# Designing a minibinder against cytidine deaminase

The target is cytidine deaminase from Tylenchoidea.

Target sequence: MSSTISILTEEEKKLLIEQALNAQLNSYCPYSNFAVGAAILNSDGEIFKGVNVENASYGGTICAERSAICSAISTIGSKKFCPKGLCVTTNLPYPAAPCGICRQVLAEFGDYSILLYSTKTKDLNITSISELLPMGFSKKDIDKHEQMNKE

Starting binder: SNEYSYELMENVYYRFENVENSEQFDLVLGVFEYQLDFVPKDEDLVDLFYDIRDSFEEDKKKYSKKDIKKMKKQLKLAEKKIKEYRKENQ

Predicted structure:
């Protein structure tokens, strides 16, 4: 369940917040007027951004976090994608956490630092995938099952 | 790095030019204020604010009266922060 995660430097935290804020400005949220930005810092130092892209059919909406993952993998491929940290920015009056679906999607790629930043209060909450999704189902559970079936 | 901070300043300016309502304006100002709080000694940020204010005055007719009133209030508060920022970063 729990794993050792890399500690983000102060410069890495600043970079993540800046890039997530930059992304947030480009949000497409005409239905909710709730703009969300995301930035992922890969272990190699690359930054990938995402924003929520809403749809009139709610099932078609893509959250900022998933958008950032799609951008990262489409750019460098899944083998090079090893996230070190993620920042999510909103304008709620508190650092808002990802929804449950986004937590599961983020957890697919390991345990890493999550920065939650509010533009309204300028409050920052630092957490992790393992804190946001305790006892989560992941690839390691599937791998464990497959290992059990080996001759 | 300076590249990412400059990128953000450019996007802030672009988004101010394309603001449709006071909620979007408040968001953009919140991002701008982040830069003021964490990027000391940058006259480009001061110039950016006054460019934003001038652009608002030039284009304000396209907004509702309610939005204009809110935006003016928001700009007034931000200008106070700019003046304090400038004094601290001479």
């Amino acid at each position: 369940m729990s794993s050792t995660i890399s500690i983000l430097t102060e410069e890495e935290k600043k970079l993540l917040i800046e890039q997530a804020l930059n992304a947030q400005l480009n949000s497409y949220c005409p239905y909710s007027n709730f703009a969300v930005g995301a930035a992922i810092l890969n272990s190699d130092g690359e930054i990938f951004k995402g924003v929520n892209v809403e749809n009139a059919s709610y099932g078609g909406t893509i959250c900022a976090e998933r958008s950032a993952i799609c951008s990262a993998i489409s750019t460098i491929g899944s083998k090079k994608f090893c996230p070190k940290g993620l920042c999510v920015t909103t304008n709620l009056p508190y650092p808002a956490a990802p929804c449950g679906i986004c937590r599961q999607v983020l957890a697919e790629f390991g345990d890493y630092s999550i920065l939650l930043y509010s533009t309204k209060t300028k409050d920052l909450n630092i957490t992790s995938i393992s804190e946001l999704l305790p006892m989560g189902f992941s690839k390691k559970d599937i791998d464990k099952h497959e290992q059990m079936n080996k001759e | 790095s300076n590249e990412y901070s400059y990128e953000l300043m450019e996007n802030v300016y672009y988004r101010f030019e394309n603001v449709e309502n006071s909620e979007q304006f408040d968001l953009v100002l919140g991002v701008f204020e982040y830069q003021l709080d964490f990027v000391p000694k940058d006259e480009d940020l001061v110039d950016l604010f006054y460019d934003i204010r001038d652009s608002f005055e030039e284009d304000k007719k396209k907004y509702s009266k309610k939005d204009i009133k809110k935006m003016k209030k928001q700009l007034k508060l931000a200008e106070k922060k700019i003046k304090e920022y400038r004094k601290e970063n001479q």

All structures here are computer models, and every effect on binding is predicted from them rather than measured.

## Round 1

Scoring E23G suggests poorer binding. In the binder's second helix, Glu23 hydrogen-bonds to target Asn33 and rests against it. Glycine has no side chain and tends to loosen helices, either of which could explain why the variant lacks a reliable pose.

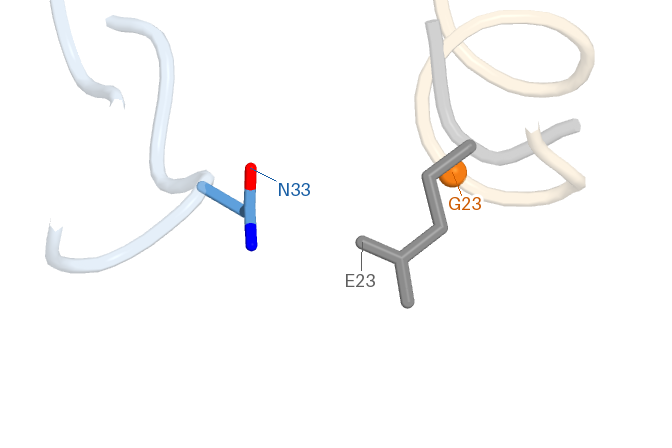
E23G beside target Asn33, with the old side chain gray, the new one orange and target residues blue. Here and below, any dashes link polar atoms that lie close in one sampled model; the text counts only contacts that most of the models share.

## Round 2

The R15I and D26N variant is predicted to bind far worse than the running best. The binder's Arg15 hydrogen-bonds to the backbone of target Leu25, which isoleucine's side chain cannot do. Its Asp26 forms a salt bridge with target Lys120, which neutral asparagine cannot keep. No dependable pose emerges, and either loss may be responsible.

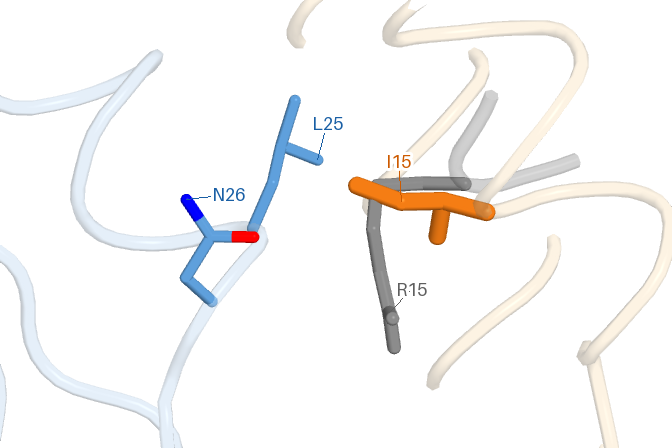
R15I near target Leu25 and Asn26.

## Round 3

Introducing R15H is predicted to raise binding. Like arginine, this histidine in the binder's first helix lies against target Leu25 and hydrogen-bonds to its backbone, but it also bonds to target Asn26. A compact polar ring seems to suit this site, although contacts also shift farther along the helix. R15H is carried forward.

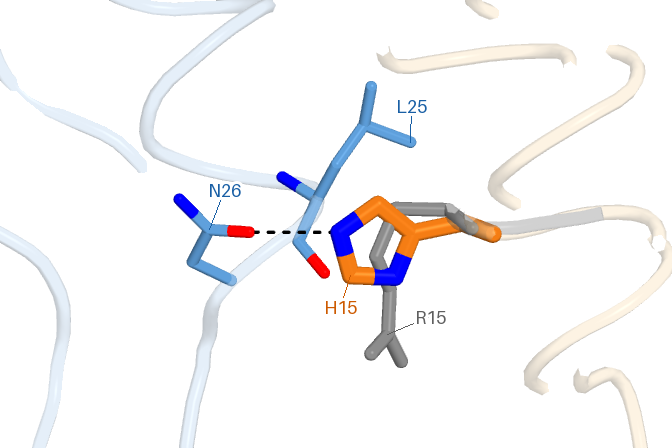
R15H with target Leu25 and Asn26.

## Round 4

Scoring S5R, E17K, K60E and Q74F together suggests better binding. Binder Arg5, like the serine before it, only grazes target Glu18, and the other three positions make no lasting target contact. Elsewhere, binder Tyr4 regains contact with target Leu15. These contacts do not single out a cause, and all four mutations are kept.

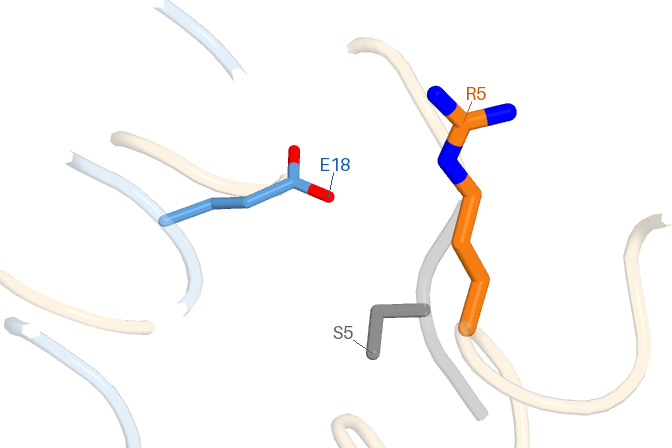
S5R near target Glu18, with the old binder laid onto the new pose.

## Round 5

With H15R and E23D, the variant is expected to bind much more weakly than the running best. Binder Arg15 still reaches target Leu25 and Asn26. The shorter Asp23 touches target Asn33 but loses the hydrogen bond that Glu23 now makes to target Asn91. Reversing the favorable mutation of round 3 probably contributes, though the contacts hardly explain so large a drop.

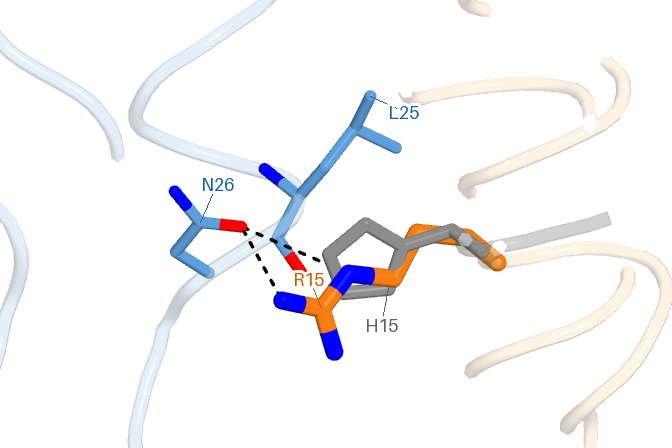
H15R with target Leu25 and Asn26.

## Round 6

Introducing R5K and E33S is predicted to lower binding. Binder Lys5 gains a salt bridge to target Glu18, while replacing Glu33 with a short, neutral serine removes the bridge to target Lys122. The lost charge pair may be worth more than the new one, but the mutations are not tested separately.

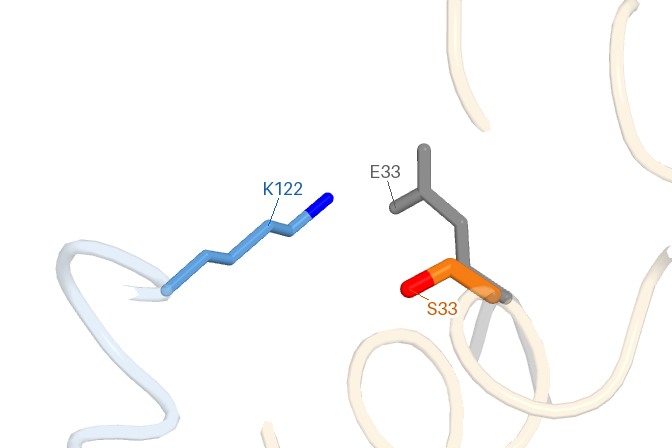
E33S beside target Lys122.

## Round 7

Scoring Y4Q and L8K suggests far poorer binding. Binder Tyr4 covers target Leu15 and hydrogen-bonds to target Glu18, whereas glutamine finds no stable partner. Binder Lys8 forms a salt bridge with that glutamate but gives up leucine's contact with target Asn22. Hydrogen bonds from binder Asn11 and His15 to the target backbone also disappear, suggesting that the first helix sits less securely.

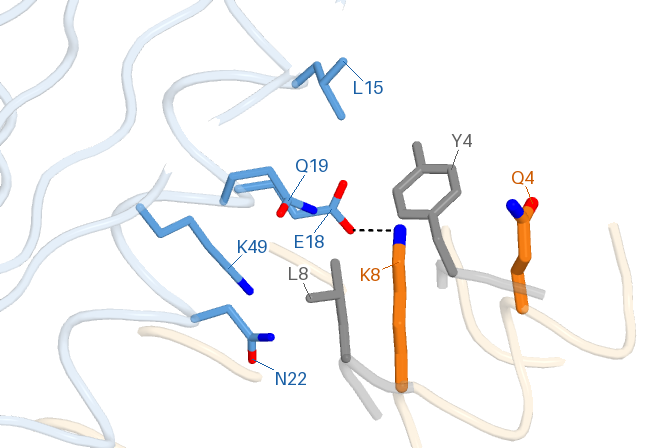
L8K and Y4Q with target Leu15, Glu18, Gln19 and Asn22.

## Round 8

The Q24E, Y34F and F38D variant is modelled as about as good a binder as the running best. Binder Phe34 keeps tyrosine's contacts with target Lys14, Ile17, Glu18, Leu21 and Tyr117, so the ring appears to matter more than the hydroxyl. Binder Asp38 pairs with target Lys14 but approaches the like-charged Glu18, effects that may cancel. Binder position 24 stays clear of the target. None of the mutations is kept.

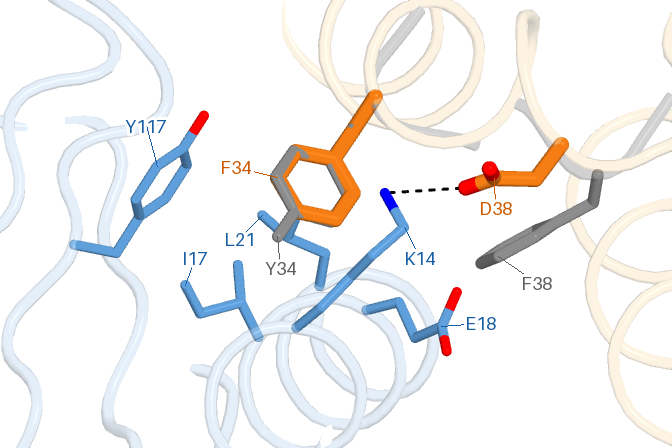
Y34F and F38D with target Lys14, Ile17, Glu18, Leu21 and Tyr117.

## Round 9

Introducing V12T, E23A and Q35M is expected to strengthen binding. Binder Thr12 only brushes target Leu25. Ala23 trades the hydrogen bond to target Asn91 for a fit against target Asn33, and Met35 loses glutamine's bond to target Asn22. Meanwhile, binder Leu8 settles against target Leu21. Better packing may outweigh the lost bonds, and alanine favors a helix as the glycine of round 1 does not. All three mutations are carried forward, with the credit unresolved.

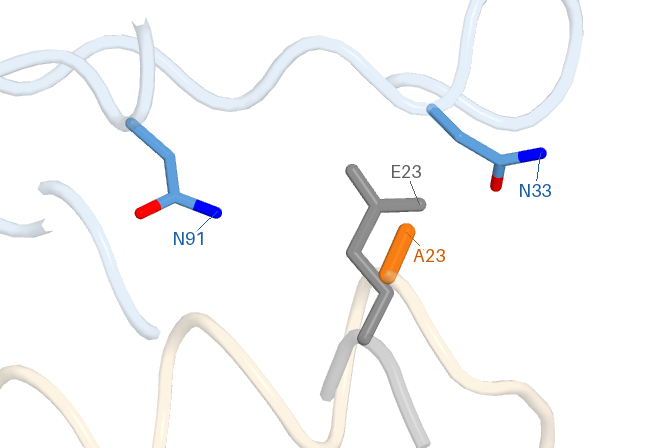
E23A with target Asn33 and Asn91.

## Round 10

Scoring E7L, E33K, Y34H and F38M points to much weaker binding. Binder Lys33 puts a positive charge by target Lys122 and loses the salt bridge. Binder His34 hydrogen-bonds to target Glu18 and Tyr117, but its smaller ring no longer packs against target Ile17 or Tyr117. Leu7 remains marginal, and Met38 rests on target Glu18. Positions 33 and 34 are the likeliest causes.

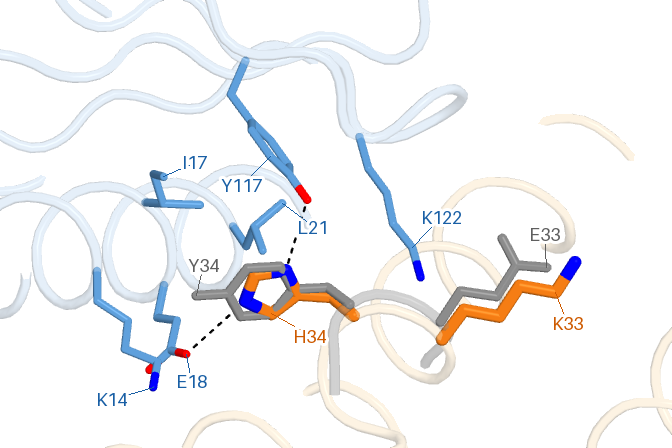
Y34H and E33K with target Ile17, Glu18, Leu21, Tyr117 and Lys122.

## Round 11

The N21L, E33F and F38H variant is predicted to be a far worse binder than the running best, and its placement is uncertain. The binder's loop residue Asn21 and helical Phe38 make only glancing contacts beforehand. Glu33, however, pairs with target Lys122, so replacing it with uncharged phenylalanine is the most plausible source of harm.

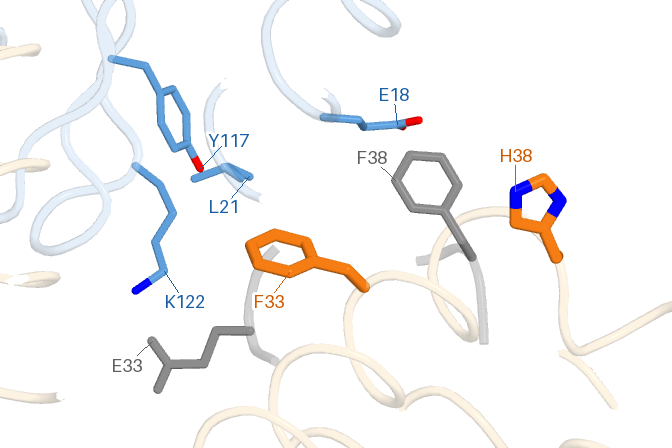
E33F and F38H near target Glu18, Leu21, Tyr117 and Lys122, with the variant laid onto the earlier design's pose.

## Round 12

Introducing S22D and F32L is predicted to improve binding. Both lie in the binder's second helix, and neither position holds a steady target contact before or after. Aspartate often stabilizes the start of a helix, so the effect could be indirect, but the contacts offer no explanation. Both mutations join the running best.

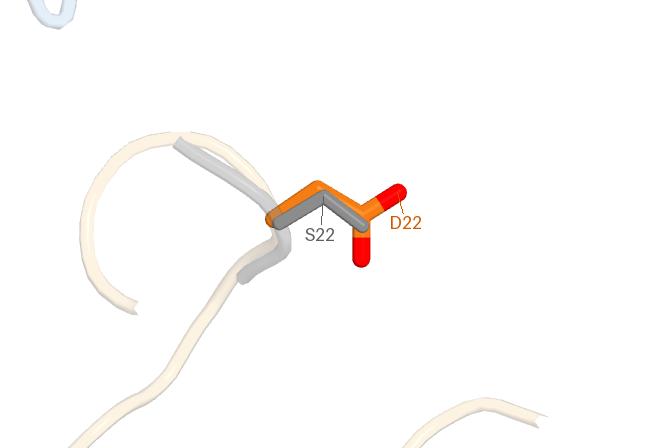
S22D, with no target residue close enough to be drawn.

## Round 13

Scoring R5G, L8A and L27Q suggests far poorer binding. In the running best, binder Arg5 now forms a salt bridge with target Glu18, which glycine forfeits. Binder Ala8 is too short to reach target Leu21, and Gln27 keeps leucine's contact with target Leu25 but not with target Gln24. The combined loss of charge pairing and nonpolar bulk probably accounts for the drop.

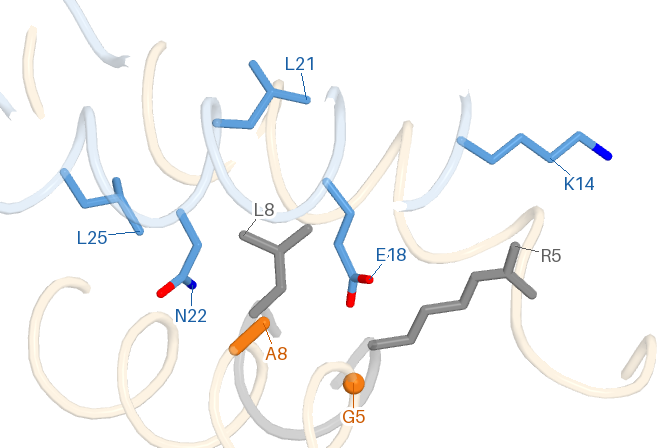
L8A and R5G with target Lys14, Glu18, Leu21, Asn22 and Leu25.

## Round 14

The Y34Q variant is computed to be a worse binder than the running best. Binder Gln34 still touches target Leu21 and hydrogen-bonds to target Tyr117, but it loses tyrosine's contacts with target Ile17 and Glu18. As a lone mutation, it supports the inference that this patch favors a broad aromatic ring over a slender polar chain.

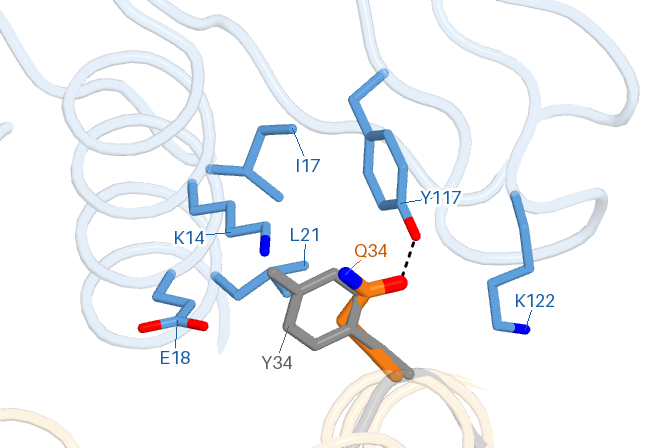
Y34Q with target Ile17, Glu18, Leu21 and Tyr117.

## Round 15

Introducing R5D is predicted to lower binding. The binder's salt bridge to target Glu18 gives way to neighboring negative charges, and binder Leu8 slips off target Leu21. A new bridge from binder Asp37 to target Lys122 apparently does not compensate.

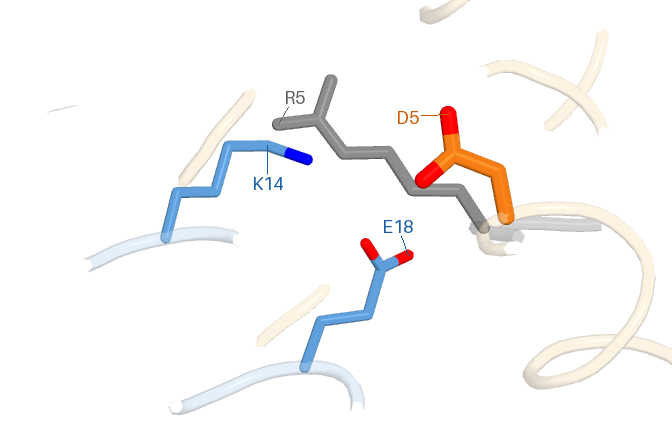
R5D with target Lys14 and Glu18.

## Round 16

Scoring N11D, L27E, Y34N and F38W suggests much poorer binding, with no trustworthy pose. Binder Asn11 hydrogen-bonds to target Asn22 and Asn26, and aspartate lacks its donor group. Glu27 brings a charge to where leucine meets target Leu25, Asn34 removes the aromatic ring, and Trp38 adds bulk at the interface's edge. Any of these could contribute.

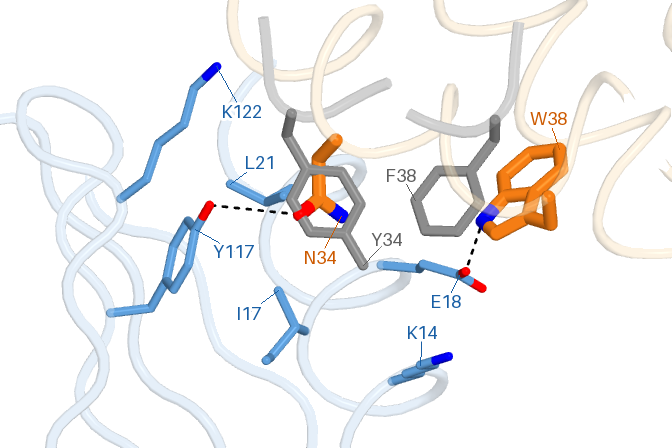
Y34N and F38W near target Ile17, Glu18, Leu21 and Tyr117.

## Round 17

The R5E, K41E and K66E variant is expected to bind worse than the running best. Binder Glu5 pairs with target Lys14 but sits near the like-charged target Glu18, which also loses its hydrogen bond from binder Tyr34. Positions 41 and 66 make no lasting target contact. As in round 15, an acid at position 5 seems poorly matched.

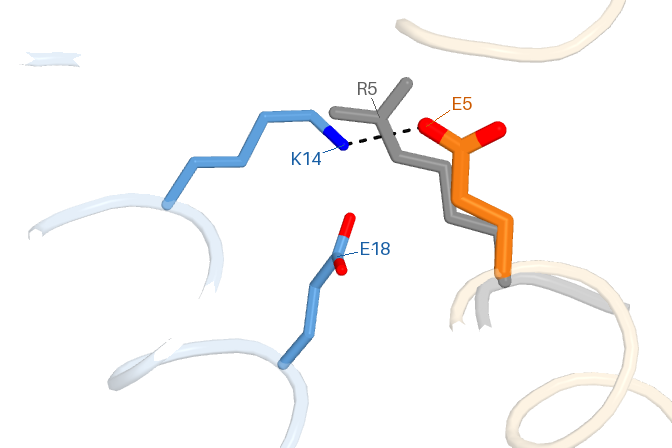
R5E with target Lys14 and Glu18.

## The overall best design

The best design comes from round 12 and carries S5R, V12T, R15H, E17K, S22D, E23A, F32L, Q35M, K60E and Q74F. It is predicted to bind far better than the starting binder, with a confidently modelled interface.

Final sequence: SNEYRYELMENTYYHFKNVENDAQFDLVLGVLEYMLDFVPKDEDLVDLFYDIRDSFEEDEKKYSKKDIKKMKKFLKLAEKKIKEYRKENQ

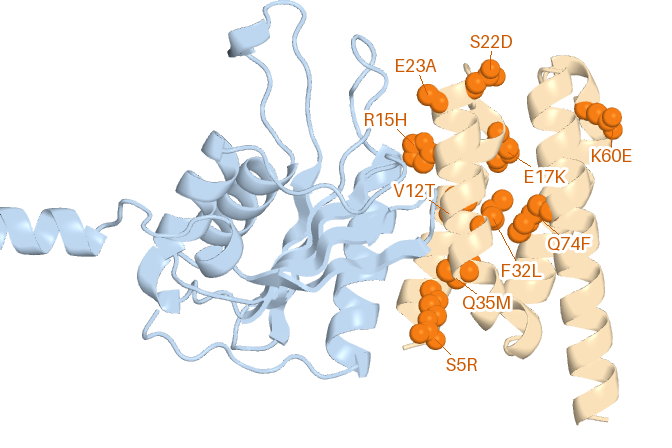
The final complex, with the target pale blue, the binder pale orange and side chains that differ from the start as orange spheres.

## What this target wants from a binder

The predictions favor two binder helices laid against the target helix that runs through Lys14 to Asn26.

On the binder's first helix, they favor bulky Tyr4 over target Leu15, nonpolar Leu8 against target Leu21, and positive Arg5 beside target Glu18. Asn11 and His15 supply hydrogen bonds to the target's backbone and its Asn22 and Asn26 region.

On the second helix, they favor a large aromatic at position 34, tyrosine or probably phenylalanine, over target Ile17 and Leu21. Nonpolar Leu27 and Val31 cover target Leu25, acidic Glu33 pairs with target Lys122, and alanine suffices at position 23.

Single mutations argue against glycine at binder position 23, aspartate at 5 and glutamine at 34, and for histidine over arginine at 15. Less directly, the combined mutations argue against removing the acid at 33 or making positions 4, 8 and 27 smaller or more polar. In these models, a new salt bridge or hydrogen bond seldom makes up for lost packing.